Client: The site on this target, the C-terminal domain-containing protein of a bacterial IS116/IS110/IS902 transposase, mixes greasy side chains with arginines and histidines. How does a binder cover nonpolar surface with so much charge close by?

Consultant: We can examine that one mutation at a time. Every structure and binding outcome here is a computed prediction, and none comes from measurement.

Client: The target sequence is: MPFEDKVIRLCTIPGVDRVTAWGLLAEIGLNMDQFPSSAHLASWACLCPGSFESAGKRLSGKMRKGNVSLRRCLSQAAWAISMMKNNYLSALYRRIAARRGAKRAVMAVAHALLVIAYHMLKRKEDYRELGADHFDRIDVNRIRRSLVNRLERLGHKVTLEPLAQTA

The starting design, an 89-residue minibinder, is: MSKNEKKDLFIKKLAELLQKFKEEGETEEALEKFVEDVKKLRKEFEEKYGLTKEDIDILFAELGGELDFEDFMILVEVEVELYEALFEE

Folding the sequences together gives this model.
Amino acid sequence: MPFEDKVIRLCTIPGVDRVTAWGLLAEIGLNMDQFPSSAHLASWACLCPGSFESAGKRLSGKMRKGNVSLRRCLSQAAWAISMMKNNYLSALYRRIAARRGAKRAVMAVAHALLVIAYHMLKRKEDYRELGADHFDRIDVNRIRRSLVNRLERLGHKVTLEPLAQTA
Amino acid sequence: MSKNEKKDLFIKKLAELLQKFKEEGETEEALEKFVEDVKKLRKEFEEKYGLTKEDIDILFAELGGELDFEDFMILVEVEVELYEALFEE
């Protein structure tokens, strides 16, 4: 099966089932030569903010059946992600939705999905889950240092002992 | 300075900002600074060097395609943060 390895690869992305993977692969994987970068593909699919600003002026232009199908697949996957928890993409959705609302968050996640799928197919790599708090976990050390520094400024010598984990 | 030289310079400076972000601990606060620095870099290359927004988007994607997955995902996060900010009207 010429698609099966690529379908399995795309399905490693949260929110992407086999139907979505086939939809993505039909548009992306067979025609990668037409899209030398993910930016070209994103522009073609109208999944970037610049495309939104131009969309009011250029959406009357011809859109091929392929880019409508791709946009639909990505939007459906992004919506599925919006219902998930405890992964990077769902955390990304929630951060953007809190600031800009669900519609814009779905579009942002759809854009991220497209860029990720393009990268994975081009590099022949599986999706690697970073976790919902990927960017937050290092910050604990910096917060700890900041609090210690403030107490030292107030004239205290500070010693920290980790809390024991329950056995 | 040729257009290709401008593009190469942008990629080099973007890669330097990425490395700085990684060295600062990859925290949410460091990410916010990285996003601001990328925004300034994009504005500089649009206004001073005359690159289009599309040119710059392509260059961003070109660097991302050369990175390992973790570094690539950092650029995805920045890209989404930059584009989300453009929805503020």

Binder L67 lies in the loop before helix 4, and its backbone hydrogen-bonds to target R123. Does L67Y impair predicted binding?

Consultant: Yes, severely. The variant has no reliable docked position. A backbone bond needs no particular side chain, so the contacts don't explain this. Perhaps leucine helps shape the loop in a way the bulkier ring cannot.

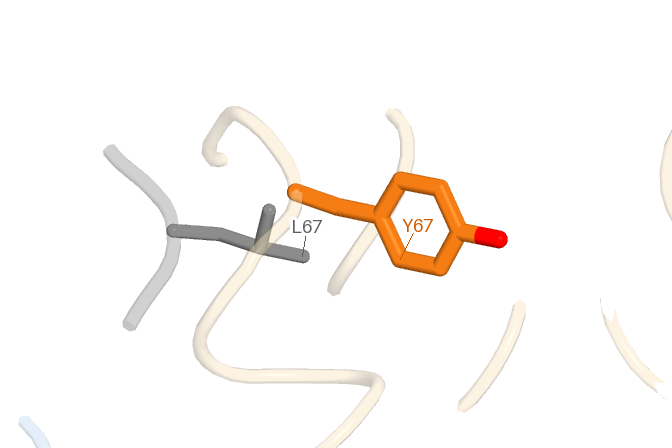
L67Y, with no target residue near enough to draw; close-ups show the old side chain in gray, the new in orange and target residues in blue. Each close-up shows one of several predicted models, with close polar atoms joined by dashes; the description keeps to bonds found in a majority of the models.

Client: L67N puts a small polar residue at that same link to R123. Is weaker binding expected than with the starting design?

Consultant: Yes, far weaker binding is predicted, again without a trustworthy placement. Asparagine is close to leucine in size, so excess bulk cannot be the whole story. The loop may need both leucine's shape and its greasiness.

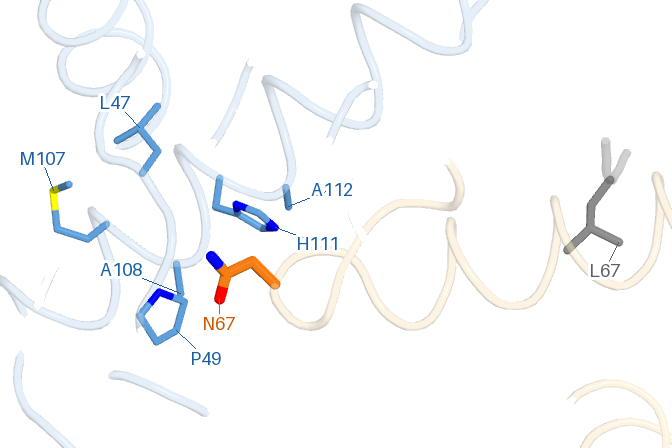
L67N laid onto the earlier design's pose, near target L47, P49, M107, A108, H111 and A112.

Client: Binder F69, on helix 4, rests against target Y127 and R128. If the binder carried F69V, would its predicted binding get stronger?

Consultant: No, it is predicted to weaken sharply, and the docking becomes uncertain. Valine is still hydrophobic, but it probably lacks the reach and flat face to lie against those loop residues.

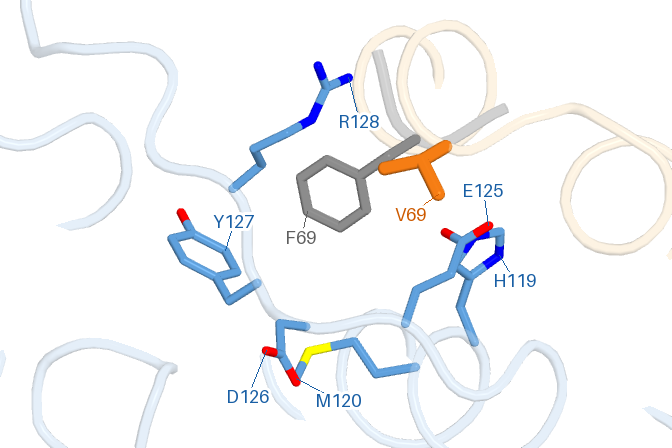
F69V laid onto the earlier design's pose, near target H119, M120, Y127 and R128.

Client: Further along helix 4, E84 contacts target I96 and R100. Is the E84K variant predicted to bind less or more avidly?

Consultant: Much less avidly, by prediction, and no dependable complex emerges. A likely cause is that lysine brings positive charge to a patch already lined by target R99, R100 and R104.

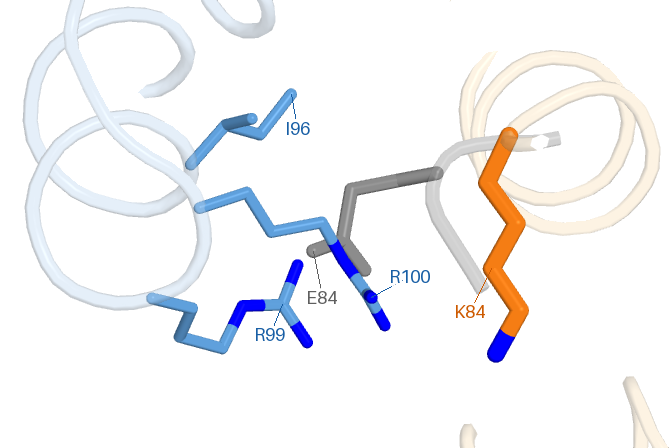
E84K with target I96, R99 and R100.

Client: Binder G64, in helix 3, only grazes target H119. Does G64P impair modelled binding?

Consultant: Yes, predicted binding is badly impaired, with no convincing pose. Proline has no amide hydrogen and restricts the backbone. It may distort the stretch where binder G65 and L67 hydrogen-bond to target R123.

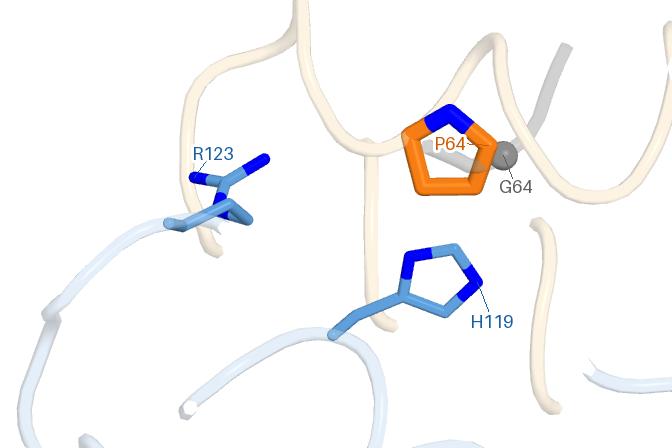
G64P with target H119 and R123.

Client: Binder D68, in the loop, makes only glancing contact with target R123. Would D68T be expected to bind less well?

Consultant: No, comparable binding is predicted. Threonine makes no lasting contact with the target, which suggests the aspartate adds little. None of these mutations is kept, and the starting design remains the best design so far.

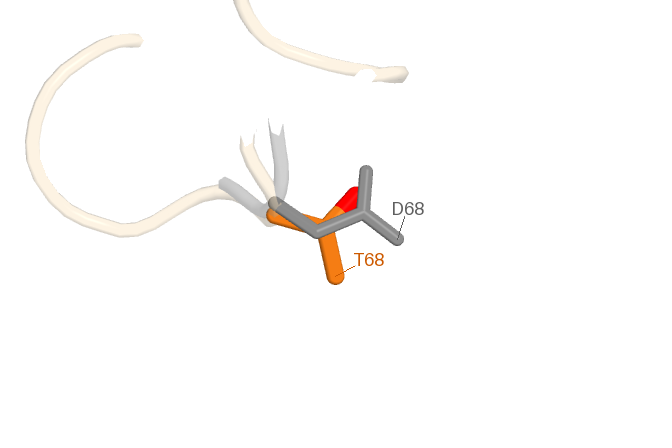
D68T with the old binder laid onto the new pose and no target residue near enough to draw.

Client: Back to binder E84, against target I96 and R100. If the binder carried E84L, would its computed binding get stronger?

Consultant: Yes, it is predicted to get stronger. Leucine nestles against target I96 and A108, so the spot seems to suit a nonpolar side chain better than either charge, despite the nearby arginines.

The binder also shifts, which may contribute. Its E28 replaces its E77 as the salt-bridge partner of target R95, while its F21 leaves target F135 and its I58 leaves target H40. E84L is carried forward as the best design so far.

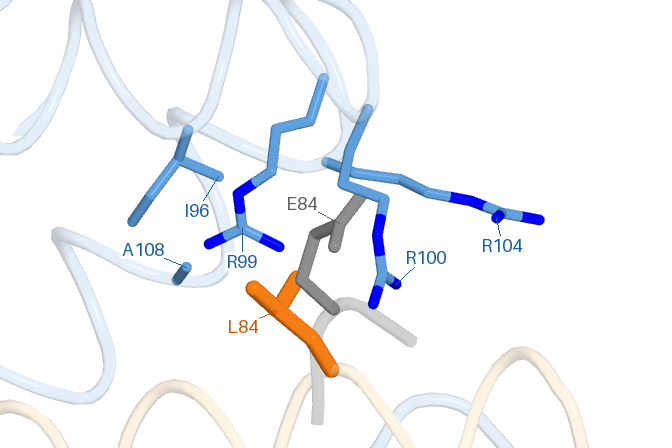
E84L with target I96, R99, R100, R104 and A108.

Client: Binder E26, in the loop after helix 1, leans on target I138. With E26Q added, is predicted binding less or more avid?

Consultant: About equally avid, according to the prediction. Glutamine leans on I138 too, so the contact apparently does not depend on charge. The mutation is not kept.

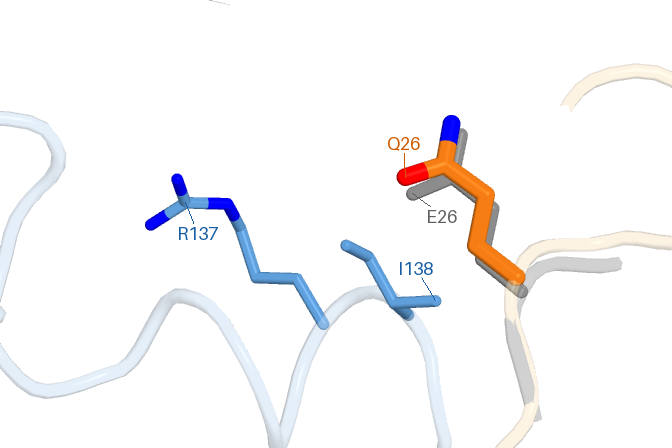
E26Q with target R137 and I138.

Client: Binder E81, on helix 4, forms a salt bridge with target R99. Is E81D expected to impair binding?

Consultant: Yes, predicted binding is greatly impaired. Yet aspartate still pairs with R99, so the contacts leave the loss unexplained. The shorter side chain may strain the pairing, or aspartate's poorer fit in helices may matter.

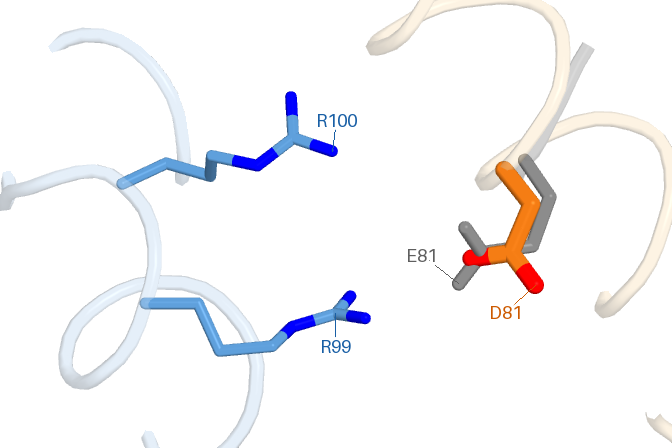
E81D with target R99 and R100.

Client: Consider binder F69 again, against target Y127 and R128. Would F69W be expected to bind less well than the best design so far?

Consultant: No, better binding is predicted. Tryptophan keeps both contacts, reaches target M120 and hydrogen-bonds to the backbone of R128. Binder I58 also regains target H40. The indole offers a broader face and an NH donor, which plausibly explains the gain and fits the loss with little valine. The best design so far now carries E84L+F69W.

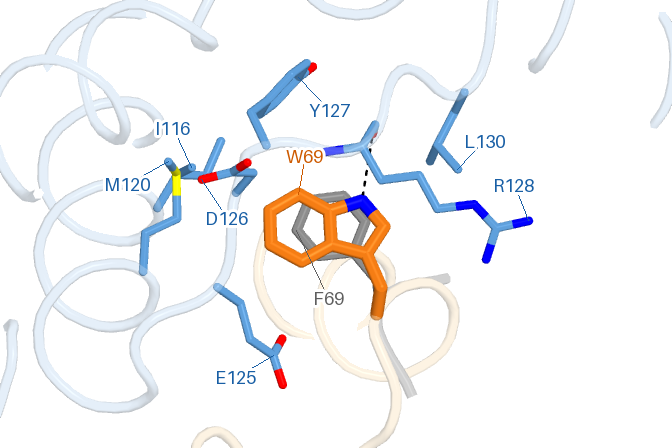
F69W with target I116, M120, Y127, R128 and L130.

Client: Binder L84 sits against target I96 and A108. If the binder carried L84K, would its modelled binding get stronger?

Consultant: No, it is expected to weaken instead. Lysine finds no stable partner, and the binder moves. Its F21 and I74 meet target F135 and its W69 meets H119, but it loses the salt bridge to target R95 and the helix 3 contacts with A39 and H40. As before, a positive charge seems ill suited to a nonpolar patch ringed by arginines.

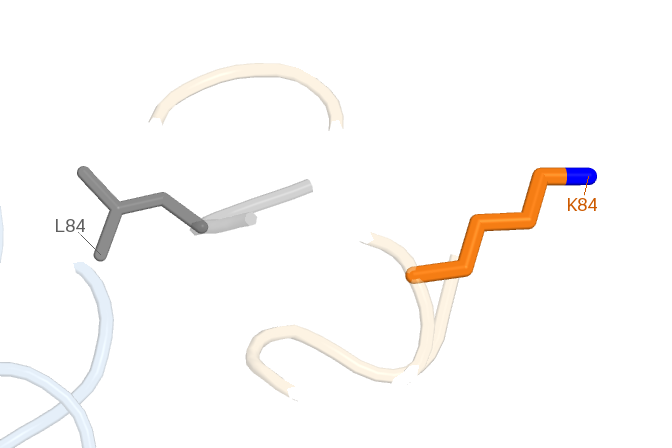
L84K with the old binder laid onto the new pose and no target residue near enough to draw.

Client: Binder F72, on helix 4, lies against target V115, I116 and H119. Is the F72R variant predicted to bind less or more avidly than the best design so far?

Consultant: The prediction is about equally avidly. Arginine keeps H119 and forms a salt bridge with target E125, but gives up V115 and I116 and approaches the like charge of R123. Binder E29 pairs with target R142 and binder W69 gains I116 and L130, while binder F87 loses R104 and M107. The gains and losses appear to cancel, and F72 stays.

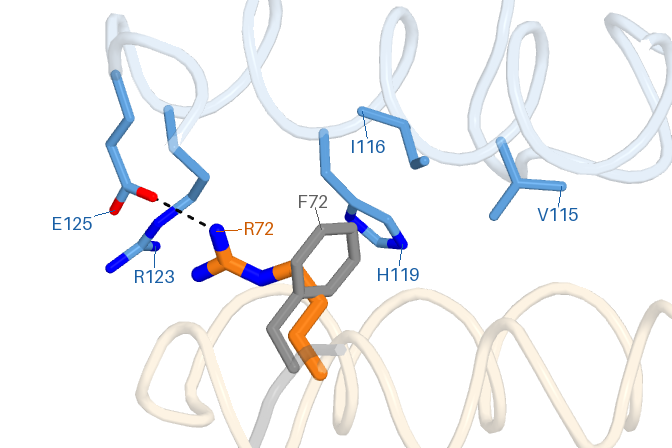
F72R with target V115, I116, H119, R123 and E125.

Client: Binder W69 covers target M120, Y127 and R128 and bonds to the R128 backbone. Does W69Q impair computed binding?

Consultant: Yes, heavily, in the prediction. Glutamine still touches Y127 and R128, and it hydrogen-bonds to the backbones of both D126 and R128. However, the M120 contact goes, and binder V76 loses target I116. Hydrogen bonds evidently cannot replace a broad aromatic surface here.

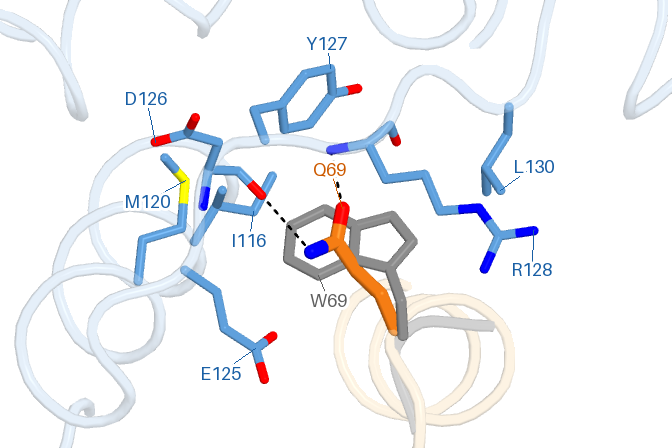
W69Q with target M120, D126, Y127 and R128.

Client: Binder D57, on helix 3, touches target A39. Would D57Q be expected to bind less well than the best design so far?

Consultant: No, similar binding is expected. Glutamine touches target C46 instead, and the pose changes. Binder E54 and I58 lose target H40, and I58 also loses P36. In return, binder W69 gains target H119 and L130, and binder E77 pairs with R95. These helix 3 contacts look exchangeable for others. D57 is retained.

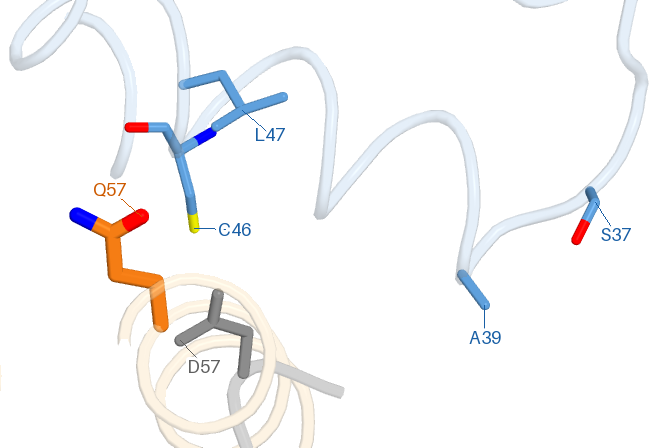
D57Q with target S37, A39, C46 and L47.

Client: Return to binder L67 and its backbone bond to target R123. If the binder carried L67V, would its predicted binding get stronger?

Consultant: No, the predicted binding drops steeply. Valine holds no consistent target contact, and the binder slips. Its G65 loses the backbone bond to target R123, its I58 leaves P36, and its E81 parts from R99. Taken with tyrosine and asparagine, this suggests that greasiness alone is insufficient and that leucine's particular shape positions the loop.

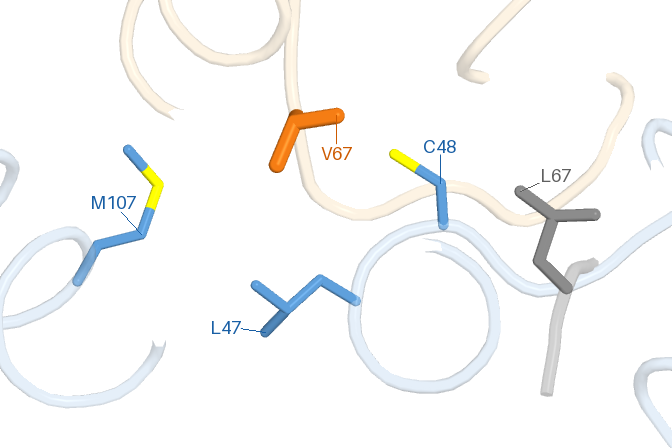
L67V with the old binder laid onto the new pose, near target L47, C48 and M107.

Client: What about W69D, replacing the binder ring that meets target M120, Y127 and R128? Is predicted binding less or more avid?

Consultant: Far less avid, as modelled, with no credible docking. Aspartate might seem a partner for R128, but it removes the aromatic surface and brings negative charge near target E125 and D126. The missing ring is the likelier common cause, since valine and glutamine also fare poorly.

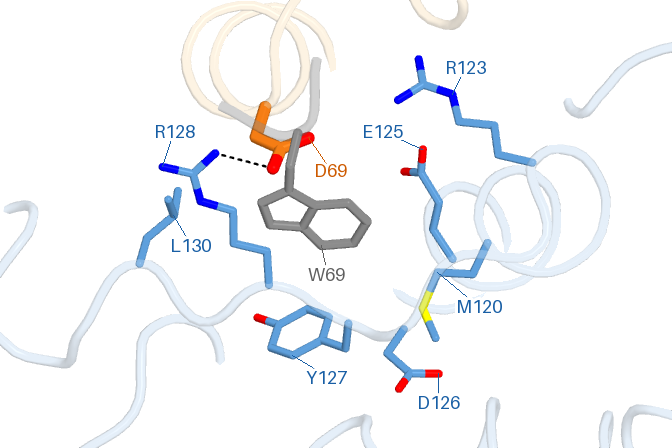
W69D with target M120, R123, E125, D126, Y127 and R128.

Client: Which design is best overall?

Consultant: The one carrying E84L+F69W. It has a confidently modelled interface and is predicted to bind far better than the starting design. Its sequence is: MSKNEKKDLFIKKLAELLQKFKEEGETEEALEKFVEDVKKLRKEFEEKYGLTKEDIDILFAELGGELDWEDFMILVEVEVELYLALFEE

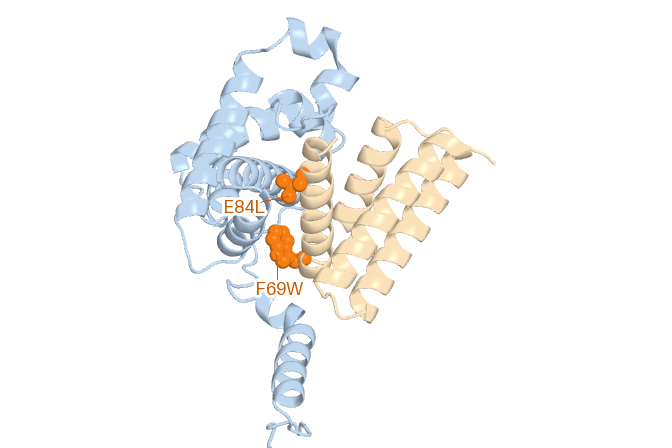
The whole final complex, with the target pale blue, the binder pale orange and the side chains that differ from the start as orange spheres.

Client: So what does this target want from a binder?

Consultant: The predictions favor a largely hydrophobic face on helix 4. They favor a large aromatic at binder position 69, best of all tryptophan, against target M120, Y127 and R128, and leucine at 84 against target I96 and A108. Binder M73, V76, V80, Y83, L86 and F87 fill out that face and E88 pairs with target R100, though no variant probes them.

They also favor glutamate at 81 for target R99, and G64 and L67 in the turn whose backbone holds target R123. Binder positions 26, 57, 68 and 72 each tolerate the one substitution tried, with no predicted gain. The changes to avoid are small or polar residues at 69, lysine at 84, aspartate at 81, proline at 64, and tyrosine, asparagine or valine at 67.